# A minibinder for a Lactobacillales iron-containing alcohol dehydrogenase

The binder covers a mostly helical surface of an iron-containing alcohol dehydrogenase from Lactobacillales, with nonpolar, aromatic and acidic side chains and a few loop residues. All structures and binding outcomes here come from computational prediction, not measurement.

Target sequence, possibly a single domain: MEHDYNGHFAHSFYYGVTVLPQGERHLHGEIVSYGVLIVLQLAKEYDELKEIRDFMISVGLPTSLEALEIESDEDLKTVLDKAFTLDHIQTSPFEINRQMVEDAIQEVEKLNQ

Starting binder, 63 residues: MTIEEKRRIVEAYLETLSPPTRSFAETIFDYTAEDADGPISEEEALEEGADFLLLMVERYRRR

Predicted structure:
Amino acid sequence: MEHDYNGHFAHSFYYGVTVLPQGERHLHGEIVSYGVLIVLQLAKEYDELKEIRDFMISVGLPTSLEALEIESDEDLKTVLDKAFTLDHIQTSPFEINRQMVEDAIQEVEKLNQ
Amino acid sequence: MTIEEKRRIVEAYLETLSPPTRSFAETIFDYTAEDADGPISEEEALEEGADFLLLMVERYRRR
């Protein structure tokens, strides 16, 4: 595959974050970068996820929901509610549903522990 | 700085990155540039992508 992850959802995640008032305090690429970690987890590309996450840390990109100021279940729900209204999900190379994304985010967040 | 000057700097930096990391950075820039249908214009999206990648270049050099 030319891409090992669904960049489509990374962008959908970004649009979800922009619904939150605190979302405007983060650059577009910062938010999309976290979305890429979700996509890599969904695609089960764990070696690449580790490599990309390490690079993100080295340049100060956000690798946690806390860094994006998404600190409550309500905020995350708001983000995902919006993300899943977008047509971008329909063009994914594999099926993506809300539970899969929630599980993937939990796995990404475990890397911060 | 013009968008073309920003792009030149970013492209030179991208050539220094390992293939997986370069692919990641290009993906971030590419999505910003291609999603002009969102809440911002195509030109704004291209400039934000270039600014983001310039920020990464600056942070990498400072670490």
């Amino acid at each position: 595959m030319e891409h090992d992850y669904n960049g489509h959802f990374a962008h959908s995640f970004y649009y979800g974050v922009t619904v939150l008032p605190q979302g405007e305090r983060h650059l577009h690429g910062e938010i999309v970068s976290y979305g890429v970690l979700i996509v890599l987890q969904l695609a089960k590309e764990y070696d690449e996820l580790k490599e990309i996450r390490d690079f993100m840390i080295s340049v100060g990109l956000p690798t946690s929901l806390e860094a994006l100021e998404i600190e409550s279940d309500e905020d995350l729900k708001t983000v995902l509610d919006k993300a899943f209204t977008l047509d971008h999900i329909q063009t994914s190379p594999f099926e993506i549903n809300r539970q899969m994304v929630e599980d993937a985010i939990q796995e990404v967040e475990k890397l911060n522990q | 700085m013009t968008i073309e000057e920003k792009r030149r700097i970013v492209e030179a930096y991208l050539e220094t990155l390992s293939p997986p990391t370069r692919s990641f950075a290009e993906t971030i820039f590419d999505y910003t540039a291609e999603d002009a249908d969102g809440p911002i214009s195509e030109e704004e999206a291209l400039e934000e992508g270039a600014d983001f990648l310039l920020l990464m270049v600056e942070r990498y050099r400072r670490r």

Each trial modifies the template, meaning the best design so far. Substitutions are always in the binder.

## Helix 2 and its surroundings

Trial 1 makes P20T in helix 2. The starting design cannot be placed reliably on the target, so Pro20 has no contacts to describe. The variant is predicted to be a better binder and becomes the template. Thr20 lies against target Glu48, Glu51 and Ile52, and its small, partly polar side chain may help settle this particular sequence on that mixed patch.

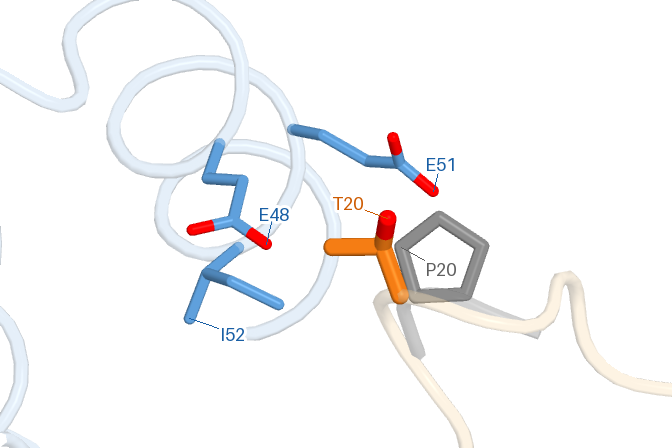
P20T beside target Glu48, Glu51 and Ile52, with the old side chain gray, the new one orange and target residues blue. These views use one predicted model apiece and draw its polar contacts as dashes; the text follows the consensus of the predictions, so the two can differ.

Trial 2 combines F24T and E48M. Binder Phe24 sits among target Ser33, Val36, Ile52, Phe55, Met56 and Leu61, while binder Glu48 only grazes target His28. The variant is predicted to bind far worse and is dropped. It has no reliable placement. Removing a ring from so nonpolar a pocket is the likelier cause, though the substitutions are not separated.

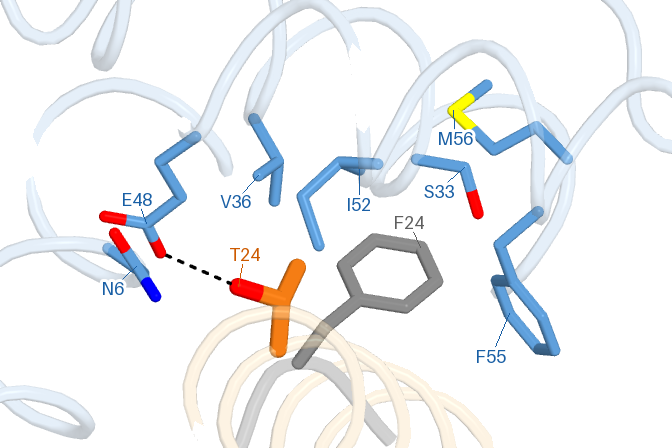
F24T with target residues including Val36, Ile52, Phe55 and Met56.

Trial 3 pairs Y13W in helix 1 with T21I. Both old residues touch target Phe55, and Thr21 also hydrogen-bonds to target Glu51. With these substitutions, the modelled binder holds much more tightly, and both enter the template. Trp13 stays on Phe55, while Ile21 gives up the hydrogen bond and packs against Glu51, Ile52 and Phe55. Elsewhere, binder Tyr60 reaches Phe55, and binder Asp35 meets target His11 and Tyr14. Fuller nonpolar cover of Phe55 plausibly explains the pair's gain.

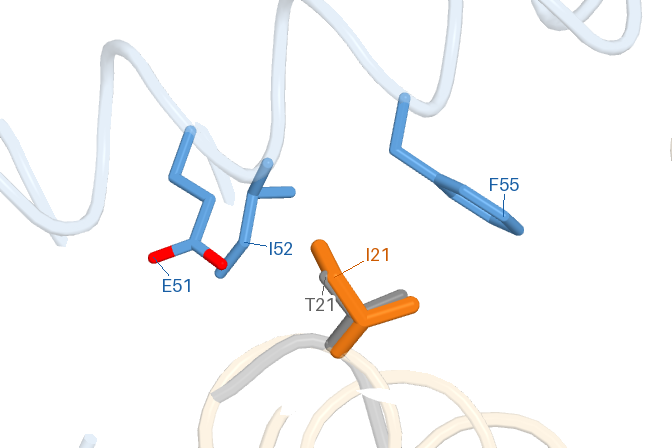
T21I with target Glu51, Ile52 and Phe55.

Trial 4 makes D30A, at a helix 2 position with no stable target contact. Predicted binding is essentially unaffected, and the template stands. Ala30 makes no lasting contact either, and binder Asp35 loses target Tyr14 at no evident cost.

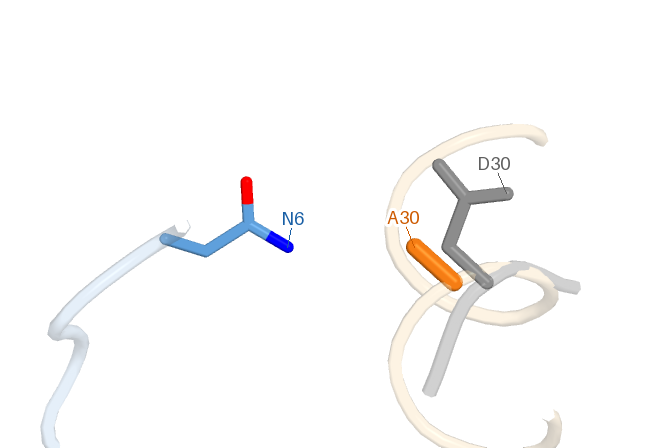
D30A with target Asn6.

## The middle of helix 2 and the end of helix 3

Trial 5 combines I28V and M56L. Binder Ile28 rests on target Val32, and binder Met56 on target Val59 and Leu61. The variant is computed to be a better binder and replaces the template. Val28 now touches target Gly29, Leu56 keeps the methionine's partners, and binder Phe52 gains target Glu30. The shorter side chains may let the helices seat more closely, but neither can be credited alone.

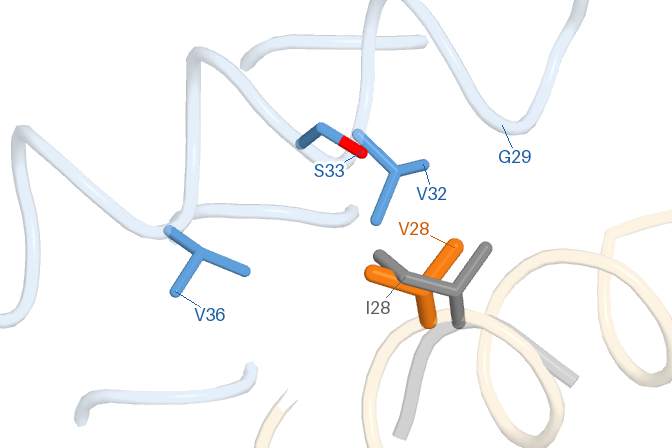
I28V with target Gly29, Val32, Ser33 and Val36.

Trial 6 makes R63Q at the C-terminus, where the arginine brushes target Ser58. The variant is predicted to bind about as well and is not kept. Gln63 hydrogen-bonds to Ser58, but a bond at a presumably mobile, solvated chain end may be worth little.

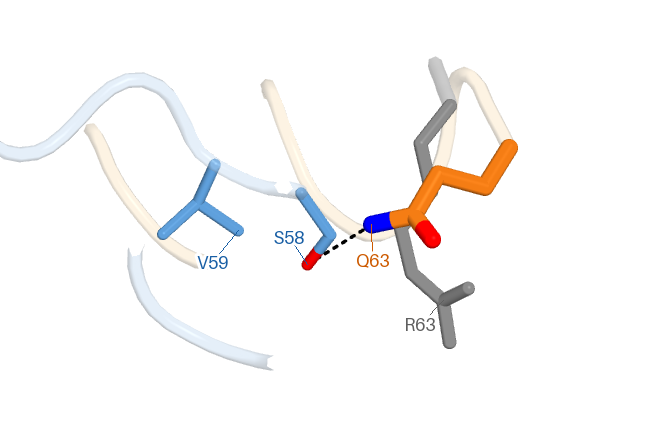
R63Q with target Ser58 and Val59.

## Aromatic contacts and the acidic rim

Trial 7 pairs W13M with T20K. Trp13 covers target Phe55, and Thr20 touches target Glu48, Glu51 and Ile52. The binder is expected to hold less tightly, so the template stays. Met13 has no stable contact, Lys20 keeps only the glutamates, and binder Ile21 also loses Ile52. Any attraction between lysine and the acids apparently fails to repay the lost nonpolar packing.

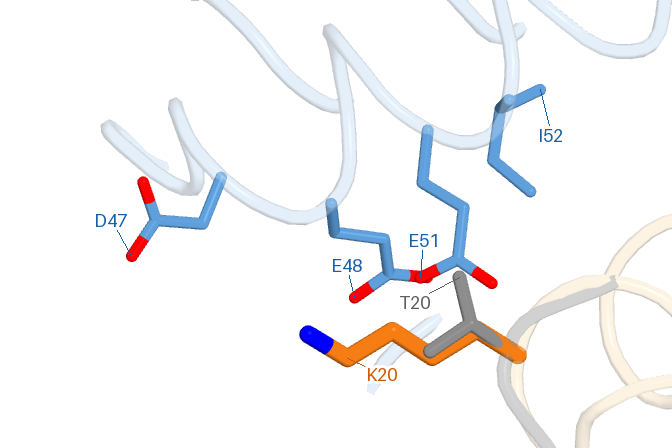
T20K with target Asp47, Glu48, Glu51 and Ile52.

Trial 8 combines Y31Q and F52I. Tyr31 hydrogen-bonds to the backbone of target Gly7 and His8, packing against them, His11 and Val32. Phe52 lies on target Leu27, Gly29, Glu30 and Leu61. Predicted binding is far worse, and the pair is discarded. Gln31 bonds to target Asn6 instead, Ile52 of the binder makes no lasting contact, and binder Thr27 meets target Tyr5 and Asn6. The new contacts seem a poor exchange for the rings, whose separate shares are unknown.

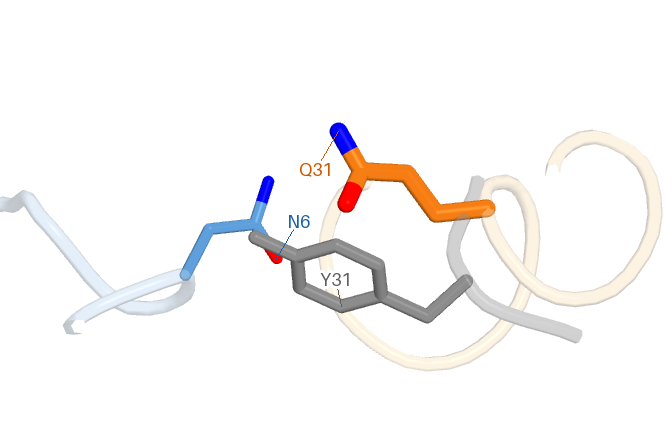
Y31Q with target Asn6, the old binder laid onto the new pose.

Trial 9 makes Y60H, where the tyrosine packs against target Phe55 and Val59. The variant is predicted to be about as good a binder as the template, which is retained. His60 keeps the same partners, suggesting that a smaller ring suffices.

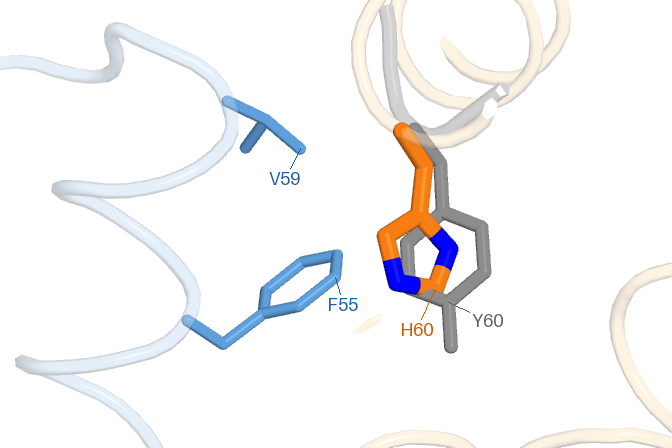
Y60H with target Phe55 and Val59.

Trial 10 combines F52Y and Y60R. Phe52 touches target Leu27, Gly29, Glu30 and Leu61, and Tyr60 touches target Phe55 and Val59. In the model the variant binds far worse, and it is set aside. Tyr52 loses Gly29, and Arg60 trades its packing for a hydrogen bond to target Ser58. Binder Tyr31 also loses its bond to target His8 and its contact with His11. The added hydroxyl, the missing ring at 60, or both may shift the binder.

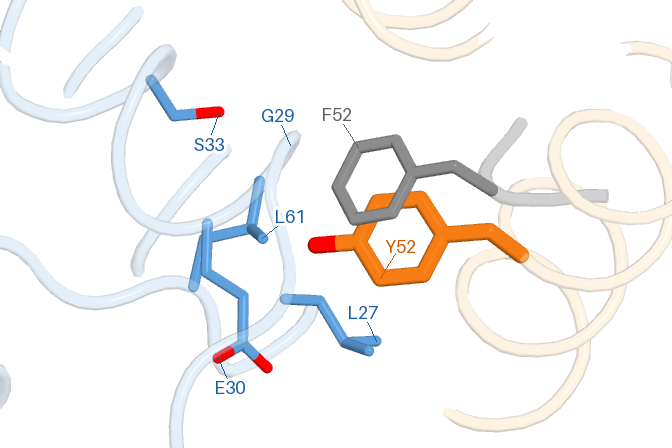
F52Y with target Leu27, Gly29, Glu30, Ser33 and Leu61.

## The central pocket and the periphery

Trial 11 pairs T20Q with F24L. Thr20 lies on target Glu48, Glu51 and Ile52, and Phe24 fills the pocket running from target Ser33 to Leu61. The modelled binder holds less tightly and is not adopted. Gln20 keeps only Glu48, and Leu24 no longer reaches target Met56 or Leu61. Binder Ile21 loses Glu51 and Ile52, while target Val32 passes from binder Tyr31 to Val28. Leucine may underfill the pocket, though Gln20 could share the blame.

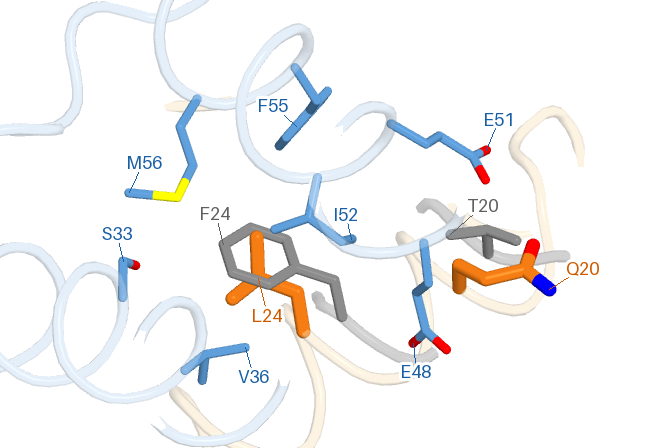
F24L and T20Q with target residues including Glu48, Ile52, Phe55 and Met56.

Trial 12 makes L55M in helix 3, where the leucine only skims target Leu27. Computed binding is about unchanged, as is the template. Binder Met55 packs more fully against Leu27, but this peripheral contact seems to add little.

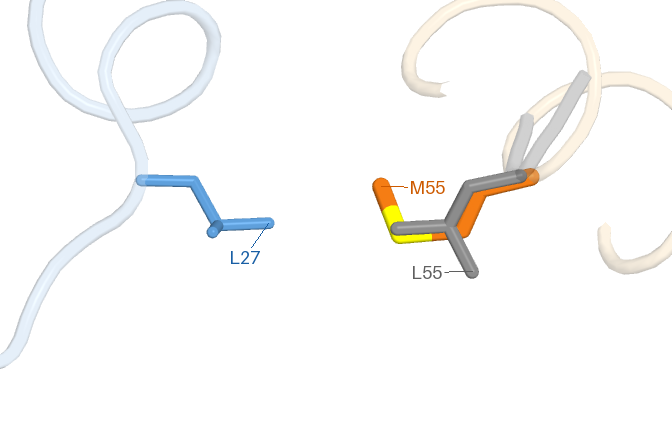
L55M with target Leu27.

Trial 13 combines the loop substitutions S18D and D35N. Ser18 hydrogen-bonds to target Glu51, and Asp35 now rests on target Tyr15. The variant is predicted to match the template and is not kept. Asp18 puts a negative charge near Glu51, and Asn35 has no stable contact. Both look unfavorable, so the contacts do not explain the tolerance.

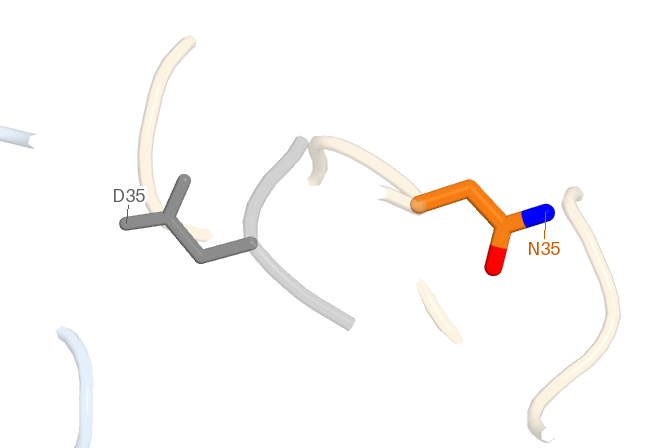
D35N, with the old binder laid onto the new pose and no target residue close enough to draw.

## The target loop around Leu61 and the flanks of helix 2

Trial 14 makes R59G in helix 3. Binder Arg59 packs against target Val59 and hydrogen-bonds to its backbone. The variant is predicted to bind far worse and is dropped. Gly59 only grazes target Ser58 and Val59, binder Phe52 loses target Glu30, and binder Tyr60 loses target Phe55. The arginine probably pins this helix end, and glycine may also loosen the helix itself.

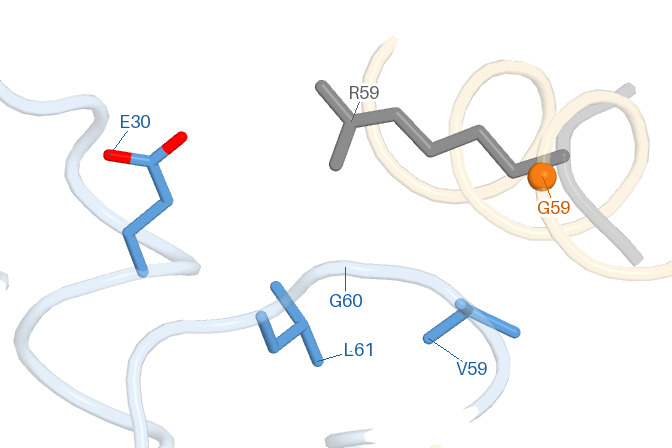
R59G with target Glu30, Val59, Gly60 and Leu61.

Trial 15 pairs F24M with L55S. Phe24 occupies the central pocket, and Leu55 lightly touches target Leu27. The binder is expected to hold less tightly, and the template remains. Met24 keeps target Ser33, Ile52 and Met56 but loses Val36, Phe55 and Leu61, while Ser55 has no lasting contact. A flexible chain seems to fill the pocket less well than a ring, although Ser55 may contribute.

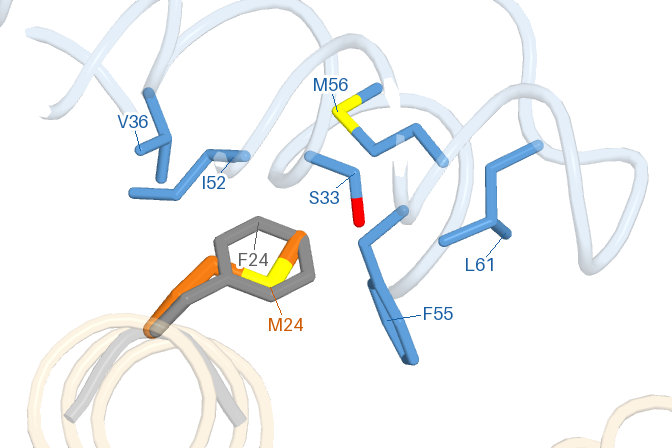
F24M with target Ser33, Val36, Ile52, Phe55, Met56 and Leu61.

Trial 16 combines T20P and D35G. Thr20 touches target Glu48, Glu51 and Ile52, and Asp35 touches target Tyr15. Predicted binding is about the same, and the template is kept. Pro20 retains the glutamates, and Gly35 has no stable contact. Restoring the original proline is tolerated here, perhaps because substitutions adopted since trial 1 now hold the binder in place.

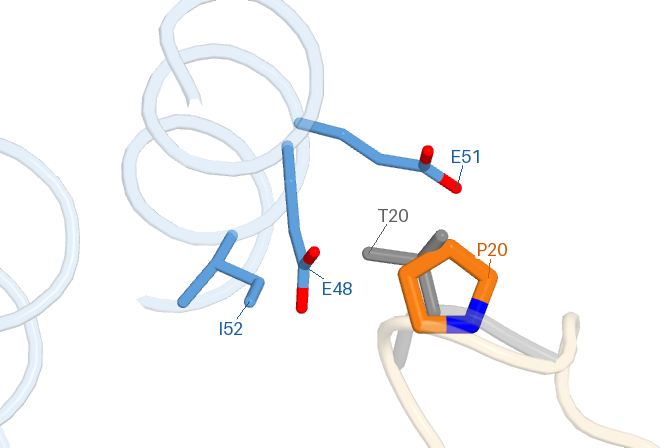
T20P with target Glu48, Glu51 and Ile52.

## The interface as a whole

The best design is the template from trial 5, carrying Y13W, P20T, T21I, I28V and M56L. It is predicted to bind far better than the start, with a confidently modelled interface.

Final sequence: MTIEEKRRIVEAWLETLSPTIRSFAETVFDYTAEDADGPISEEEALEEGADFLLLLVERYRRR

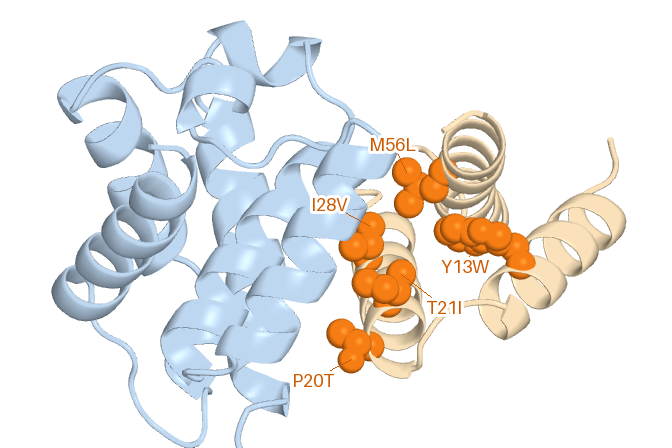
The final complex, with the target pale blue, the binder pale orange and side chains that differ from the start as orange spheres.

The predictions favor broad nonpolar cover of target Ile52, Phe55 and their neighbors, with binder Phe24 in the pocket and Trp13 and Ile21 alongside. Binder Tyr31 supplies a ring and hydrogen bonding at target Gly7 and His8. Phe52 covers target Leu27, Gly29, Glu30 and Leu61, and Arg59 holds the backbone of target Val59. Of these, only Arg59 is tested alone.

Compact aliphatic residues suit binder positions 28 and 56 as a pair, and either tyrosine or histidine suits 60. Position 20 accepts threonine or, in the developed interface, proline, while lysine and glutamine appear only in variants predicted to be weaker. Positions 18, 30, 35 and 63 tolerate the changes tried, and 55 accepts methionine. The predictions argue against shrinking Phe24, stripping away Arg59, or trading aromatic packing for polar contacts at the rim.